A glutamate on a short helix was the landmark of this site, offering a binder both a charge to pair with and a side chain to lean against. It belonged to a bacterial YtkA-like domain-containing protein, and the binder was a nanobody of 120 residues. All structures and effects on binding described here came from computation, and none was measured in an experiment.

The target sequence was: MALKITPKSSLDNMVKGEEVAYKLNLNPELDGNTVDTHTFKIYDDSDTDVTADFGGDSSESEGYITFGVKAHDTGVYALRFWVTCNELLPDGVTPYEFTAVMRVTIK

The starting nanobody was: QVQLQESGGGLVQPGGSLRLSCAASGSRFRIDIMGWYRQAPGKQREQVATITDGGSTDYADSVKGRFTISRDNAKNTVYLQMNSLKPEDTAVYYCNAERYASPWLSFESWGQGTQVTVSS

Structure prediction before any mutation:
């Protein structure tokens, strides 16, 4: 979807074969809004969707996304979260939405 | 939460010009990169132009020399001056804003889009 660059540093350096759970706090960005839905995807350095092999479960509660990453293979990966919020844009019909992007390195 | 409002789209003849504007509001944080992307029916969304808060720009090859991006940081507004418009420039143009929350975390927001149609 988005053609934007990944963050400049990795959140974490995982070891191949690990499975790690993380928690992402969206509340500073939400600024009082609330999450309606979210989509979690993982992309490799060629922008290929590799979620089927690398993605764990994800869930959202109270502006926090808890998600898993499976260190299936070495490399640098982007974690992308598309978030749709309950409040609408000023047009009164379009939900607020944004994308959060994180980077992880697997060695 | 950043809200983006585009304006300036419309119908124009080949060779004509349009100026798009996008105002950002609601941000408690500095917006690091603003830009324009476009999507024609059945095509993937593509970058048109981006500009940093320091004024550094990047353009798609297809628009270099014809389009100019500029930014007013005091108003959190980005502009796209589109000259020498061609039918292939027909698309919905989306404003985009990106903020680095930390070295490992960024956020981006998209506007609703404004239609640009170039036809005789």
């Amino acid at each position: 979807m988005a053609l934007k660059i990944t963050p400049k540093s990795s959140l974490d350096n995982m070891v191949k074969g690990e499975e790690v759970a993380y928690k992402l706090n969206l509340n500073p960005e939400l600024d009082g809004n609330t999450v309606d839905t979210h989509t979690f995807k993982i992309y490799d350095d060629s922008d290929t969707d590799v979620t089927a092999d690398f993605g764990g479960d994800s869930s959202e509660s109270e502006g926090y996304i808890t998600f898993g990453v499976k260190a299936h293979d070495t490399g640098v990966y982007a974690l992308r979260f598309w978030v749709t919020c309950n409040e609408l844009l000023p047009d009164g019909v379009t939900p607020y939405e944004f994308t959060a992007v994180m980077r992880v390195t697997i060695k | 939460q950043v809200q983006l409002q585009e304006s300036g789209g419309g119908l124009v003849q080949p060779g004509g010009s349009l100026r798009l504007s996008c105002a950002a509001s609601g941000s408690r944080f500095r917006i690091d990169i603003m830009g324009w992307y476009r999507q024609a029916p059945g095509k993937q969304r593509e970058q048109v132009a981006t500009i940093t808060d320091g004024g550094s720009t990047d353009y798609a090859d297809s628009v270099k020399g014809r389009f100019t991006i500029s930014r007013d940081n005091a108003k959190n507004t980005v502009y796209l001056q589109m000259n020498s418009l061609k039918p292939e420039d027909t698309a919905v143009y989306y404003c985009n804003a990106e903020r680095y929350a930390s070295p490992w975390l960024s956020f981006e927001s998209w506007g609703q889009g404004t239609q640009v149609t170039v036809s005789s």

Residues were numbered sequentially along each chain, without an antibody numbering scheme. At the start, the binder's CDR3 loop ran along the target's strand from T99 to V101, and its R99 paired with that glutamate, target E29. Each step altered the best design so far, called the parent sequence, and was compared with it. All substituted positions were the binder's.

The first step was I to V at position 33, in CDR1, where the isoleucine had no steady contact with the target. With this substitution, the binder's predicted hold was essentially unchanged, and the parent sequence stayed. The valine made no steady contact either, so losing a methyl group probably mattered little, although binder E98 gained a hydrogen bond to target T6.

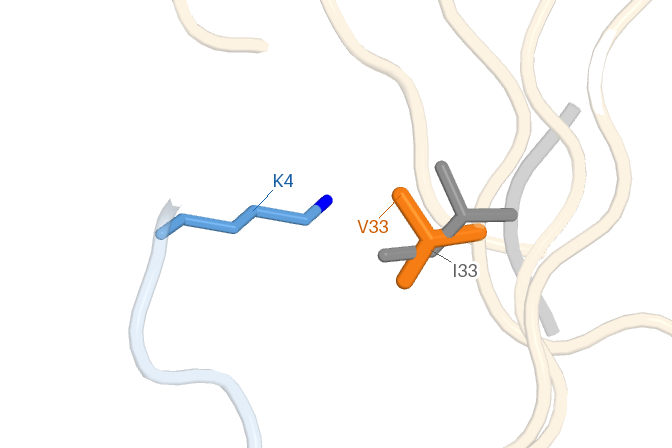
I to V at position 33 is shown near target K4, with the old side chain gray, the new one orange and the target blue. Here and below, any dashes link polar atoms that lie close in one sampled model; the text goes by what most predictions agree on, which may be fewer bonds.

The next step combined three CDR3 substitutions: R to H at position 99, L to V at position 105 and E to Y at position 108. The arginine had paired with target E29, the leucine had rested on target L24 and M102, and the glutamate had lain against target T99, bonded backbone to backbone. The variant's predicted binding fell far below that of the parent sequence, and it was dropped. No reliable bound arrangement emerged, so the blame could not be divided.

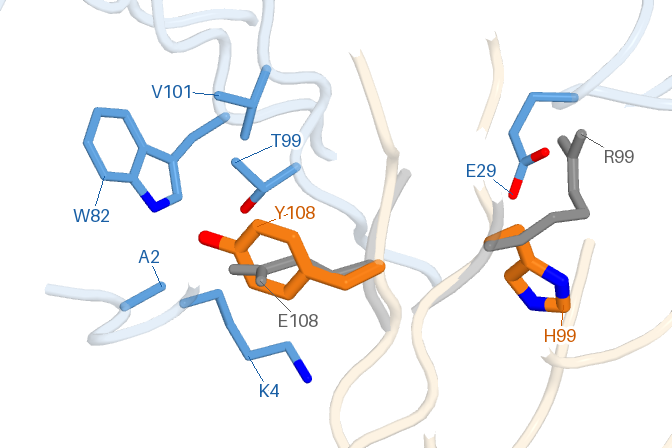
E to Y at position 108 and R to H at position 99 are laid onto the parent's pose, near target E29, T99 and V101.

Then came P to H at position 103, W to L at position 104 and S to K at position 106. The proline had formed backbone hydrogen bonds with target K8 and S9, the tryptophan had touched target L11, and the serine's backbone had bonded to target V101. Taken together, these appeared to disfavor binding in the prediction and were not kept. The model could not place the variant with confidence, leaving the cause unresolved.

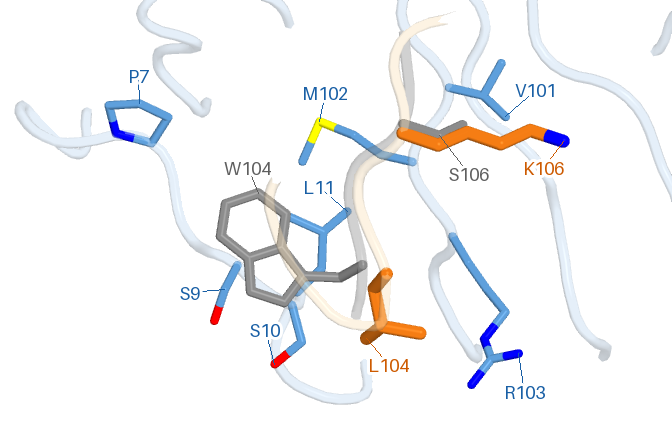
W to L at position 104 and S to K at position 106 are shown with target P7, S9, L11 and V101.

E to G at position 98, in CDR3, removed a glutamate that had formed a salt bridge with target K4. As a result, predicted affinity was gained, and this variant became the parent sequence. The glycine only grazed target I5, but binder I33 and Y100 now packed on that residue, and binder D58 took over the pairing with K4. Removing the side chain may have let its neighbors settle closer.

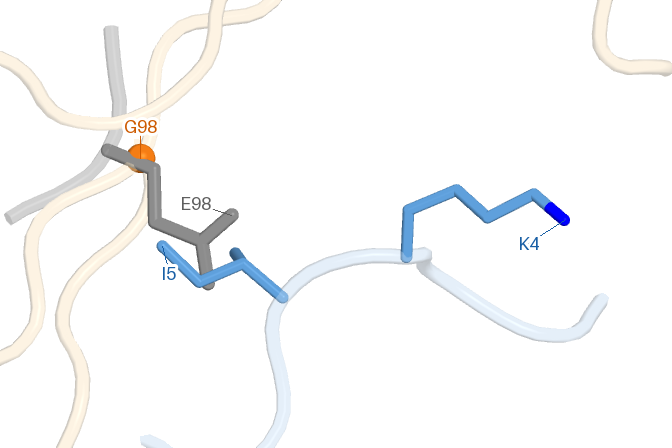
E to G at position 98 is shown with target K4 and I5.

The following step made W to Y at position 104, S to Y at position 106 and F to I at position 107. The tryptophan had touched target L11, the serine target P7 and the V101 backbone, and the phenylalanine target L26, E29, F98 and A100. The computed effect on binding was favorable, and all three were carried forward.

Binder Y104 spread over target S9, S10 and L11, Y106 covered target I5, P7 and V101 while keeping the backbone bond, and I107 retained every partner but L26. Broader packing plausibly outweighed the losses, which included binder D58's salt bridge and Y100's contact with target I5. This step alone could not single out any substitution.

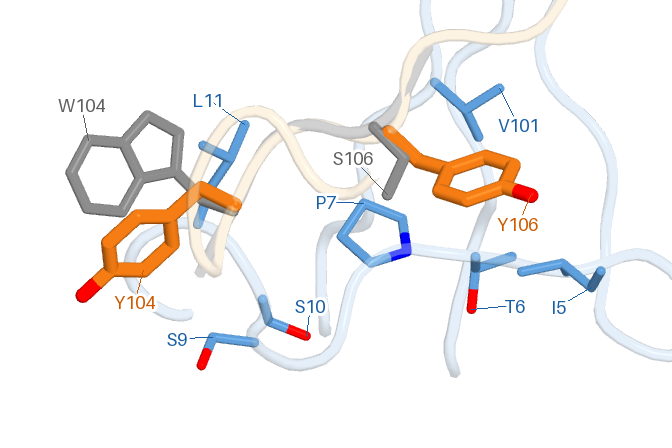
S to Y at position 106 and W to Y at position 104 are shown with target I5, P7, S9, S10, L11 and V101.

I to F at position 107 restored the original residue where isoleucine had packed on target E29, F98 and A100. The prediction was no real change in binding, so isoleucine stayed. Phenylalanine met the same three residues, and binder L105 added a contact with target M102. Either hydrophobic shape seemed to fit, suggesting that the preceding gain had come from position 104, 106 or both.

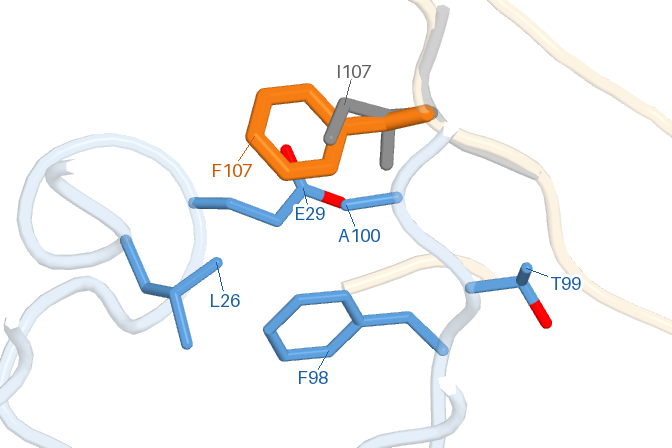
I to F at position 107 is shown with target L26, E29, F98 and A100.

E to P at position 108 replaced a glutamate that had paired with target R80, packed on target T99 and bonded to its backbone. The binder's predicted hold loosened greatly, and the substitution was rejected. No trustworthy complex was obtained. Proline lacks both the charge and the backbone amide hydrogen, so it probably disrupted the salt bridge and the strand pairing at once.

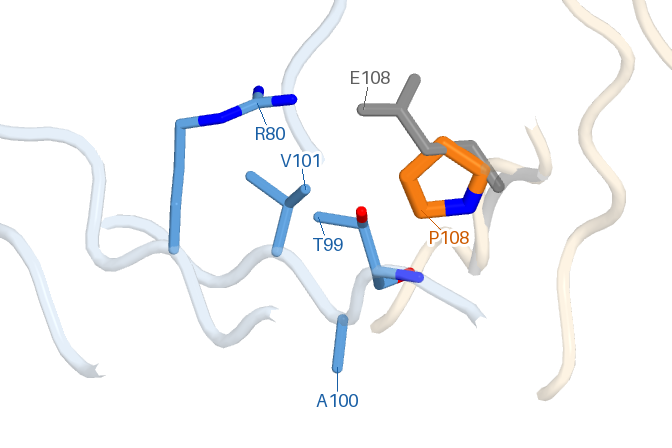
E to P at position 108 is laid onto the parent's pose, beside target R80, T99 and V101.

Y to I at position 104 exchanged a ring that had lain across target S9, S10 and L11. The variant's predicted binding paralleled that of the parent sequence, which was retained. Isoleucine reached only S9, so the wider coverage of this loop apparently contributed little.

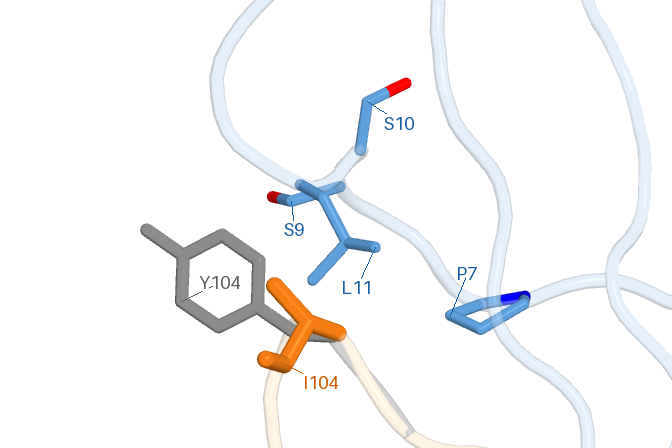
Y to I at position 104 is shown with target S9, S10 and L11.

N to Y at position 96, at the base of CDR3, altered a residue that by then had no steady target contact. Taken on its own, it appeared to favor binding in the model, and it entered the parent sequence. The tyrosine merely brushed target I5. Binder Q1 gained packing on target N33 and binder Q112 a hydrogen bond to target T94, while binder Q3 and E108 lost packing on target L89 and T99, respectively. These contacts did not clearly explain the gain.

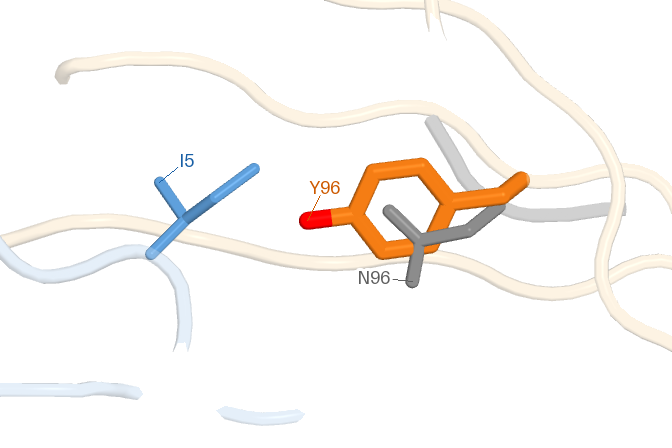
N to Y at position 96 is shown with target I5.

The next step joined L to I at position 105, Y to T at position 106 and I to F at position 107. The leucine had packed on target L24 and A100, the tyrosine on target I5, P7 and V101, and the isoleucine on target E29, F98 and A100. Much predicted affinity was lost as a result, and the set was discarded.

Binder I105 traded target A100 for M102, F107 added target L26, and T106 kept its backbone bond but packed only on target P7. Binder Q1 and Q3 also let go of target N33 and P90. Since phenylalanine had been tolerated earlier, suspicion fell on the two new beta-branched residues.

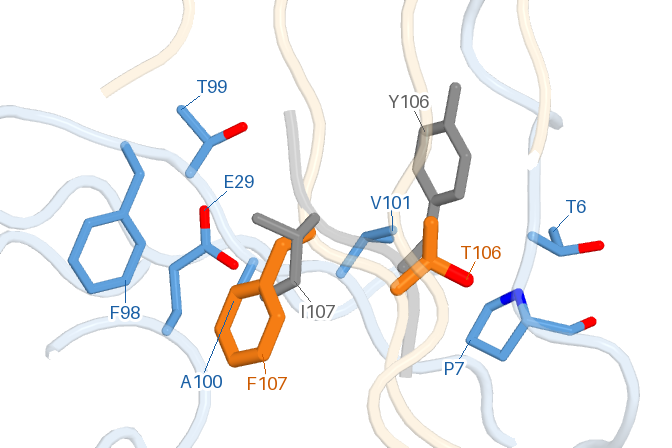
Y to T at position 106 and I to F at position 107 are shown with target P7, E29, F98, A100 and V101.

L to R at position 105 put a charge where leucine had rested on target L24 and A100. The computed effect on binding was strongly unfavorable, and leucine stayed. The arginine still touched L24, bonded to the backbone of target N25 and paired with target E29, but binder R99 lost its own salt bridge to E29 and binder Q112 its bond to target T94. The newcomer apparently displaced an existing charge partner while suiting the nonpolar patch poorly.

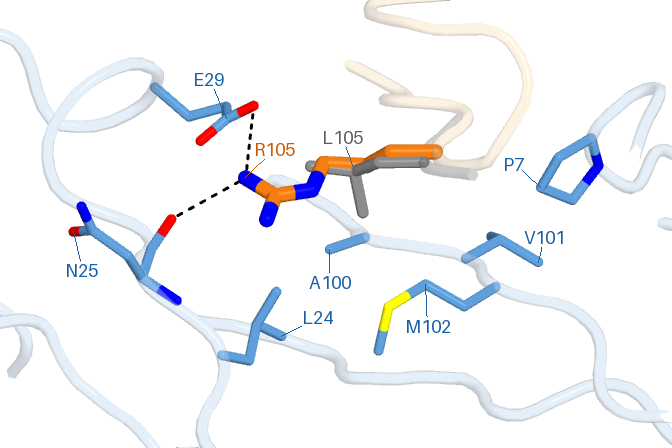
L to R at position 105 is shown with target L24, N25, E29 and A100.

Y to T at position 106 was then made alone, removing the ring that had covered target I5, P7 and V101. The predicted result for binding was a loss, so tyrosine remained. Threonine kept the backbone bond and touched target I5, T6 and P7, but no longer packed on V101. Binder Q1 also lost target N33, and binder Y100 shifted from P7 to I5. A small side chain probably could not span this surface.

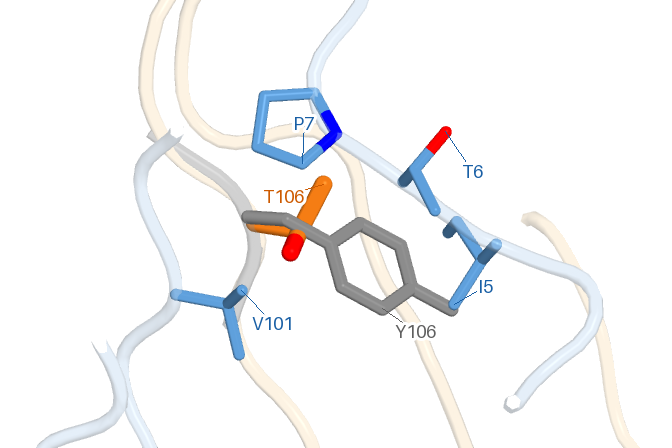
Y to T at position 106 is shown with target I5, T6, P7 and V101.

Another step brought together Y to L at position 100, Y to K at position 106 and I to M at position 107. Binder Y100 had packed on target P7 and K8, Y106 on target I5, P7 and V101, and I107 on target E29, F98 and A100. With these substitutions, the predicted hold loosened sharply, and none was kept. The binding geometry was too uncertain to read. Lysine on a nonpolar patch was a plausible culprit, though it was never tested alone.

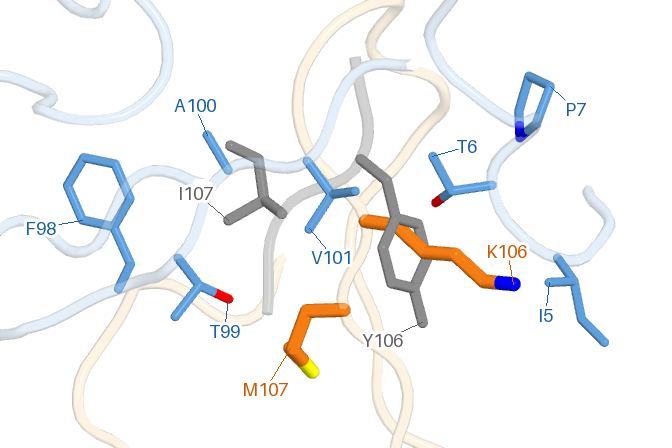
Y to K at position 106 and I to M at position 107 are shown with target I5, P7, F98, A100 and V101.

I to R at position 107 introduced a positive charge where isoleucine had sat against target E29, F98 and A100. The variant was predicted to bind far more weakly than the parent sequence and was set aside. It had no dependable placement on the target. Despite the nearby E29, this spot seemed to need a hydrophobic side chain, as both isoleucine and phenylalanine had supplied.

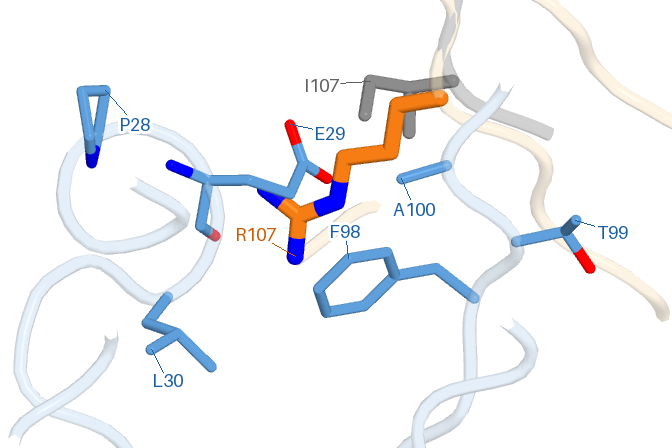
I to R at position 107 is laid onto the parent's pose, near target E29, F98 and A100.

Three tyrosines were exchanged next: Y to D at position 100, Y to L at position 104 and Y to L at position 106. They had touched, in order, target P7 and K8; S9, S10 and L11; and I5, P7 and V101. Together the substitutions appeared to disfavor modelled binding, and the tyrosines stayed.

Binder D100 formed a salt bridge with target K8, L104 lost target L11, and L106 kept the old partners and added target T6. Position 104 had already tolerated an aliphatic residue, so losing the ring at 100 or 106 was the likelier cause.

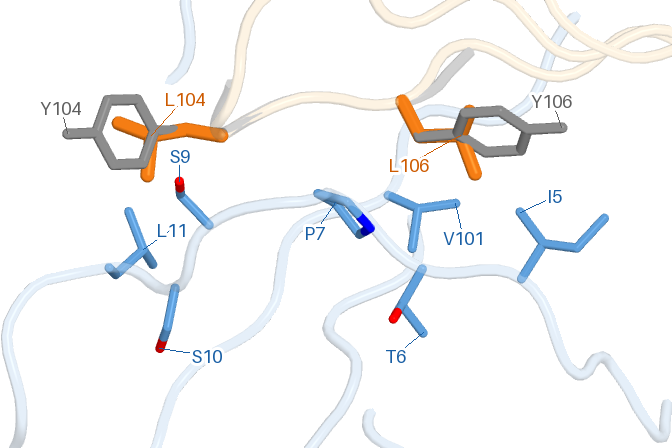
Y to L at positions 104 and 106 is shown with target I5, P7, S9, S10 and V101.

P to L at position 103 changed a residue that had held target K8 and S9 through backbone hydrogen bonds. Predicted affinity was neither appreciably gained nor lost, and proline was retained. Leucine made the same bonds, which presumably depended little on the side chain.

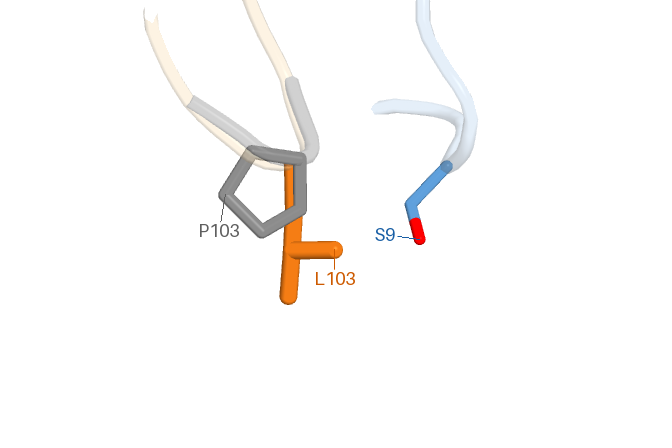
P to L at position 103 is shown with target S9.

P to T at position 103 placed a small polar residue at the same backbone contact with target K8 and S9. The computed effect on binding was essentially null, and the parent sequence stood. Threonine preserved the bonds and added packing on S9, with no evident benefit.

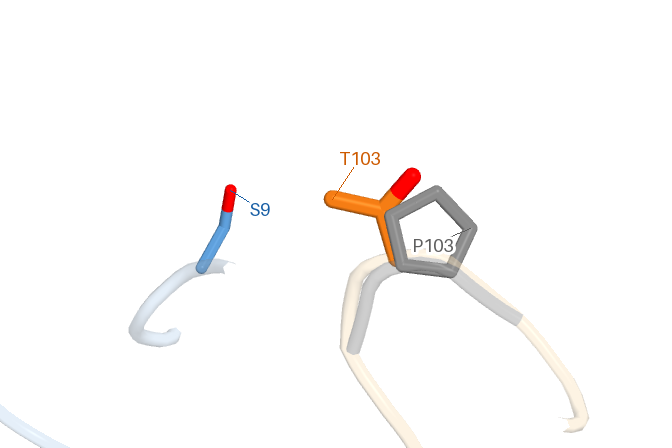
P to T at position 103 is shown with target S9.

The best design overall carried N to Y at position 96, E to G at position 98, W to Y at position 104, S to Y at position 106 and F to I at position 107. It was predicted to bind far better than the starting nanobody, with a confidently modelled interface.

Its sequence was: QVQLQESGGGLVQPGGSLRLSCAASGSRFRIDIMGWYRQAPGKQREQVATITDGGSTDYADSVKGRFTISRDNAKNTVYLQMNSLKPEDTAVYYCYAGRYASPYLYIESWGQGTQVTVSS

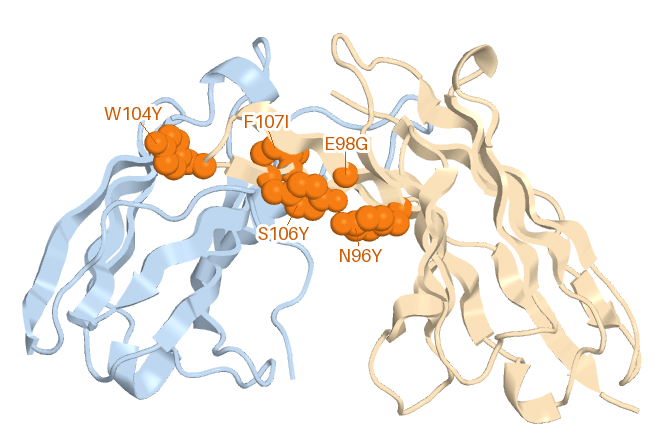
The whole final complex is shown with the target pale blue, the binder pale orange and the side chains that differ from the start as orange spheres.

The predictions favored a CDR3 joined to the target by backbone hydrogen bonds, from binder positions 106 and 108 to target V101 and T99, and from position 103 to target K8 and S9. Along that stretch they favored leucine at 105 against target L24 and A100, tyrosine at 106 across target I5, P7 and V101, and isoleucine or phenylalanine at 107 against target F98 and A100. Glycine at 98 and tyrosine at 96 helped, perhaps indirectly, while positions 33, 103 and 104 accepted the single substitutions tried.

The best model also kept binder Y100 on target P7 and K8, along with salt bridges from binder R28, R99 and E108 to target D31, E29 and R80, although their separate contributions were not isolated. The predictions argued against arginine at 105 or 107, threonine at 106 and proline at 108, and against trading nonpolar packing for a new salt bridge.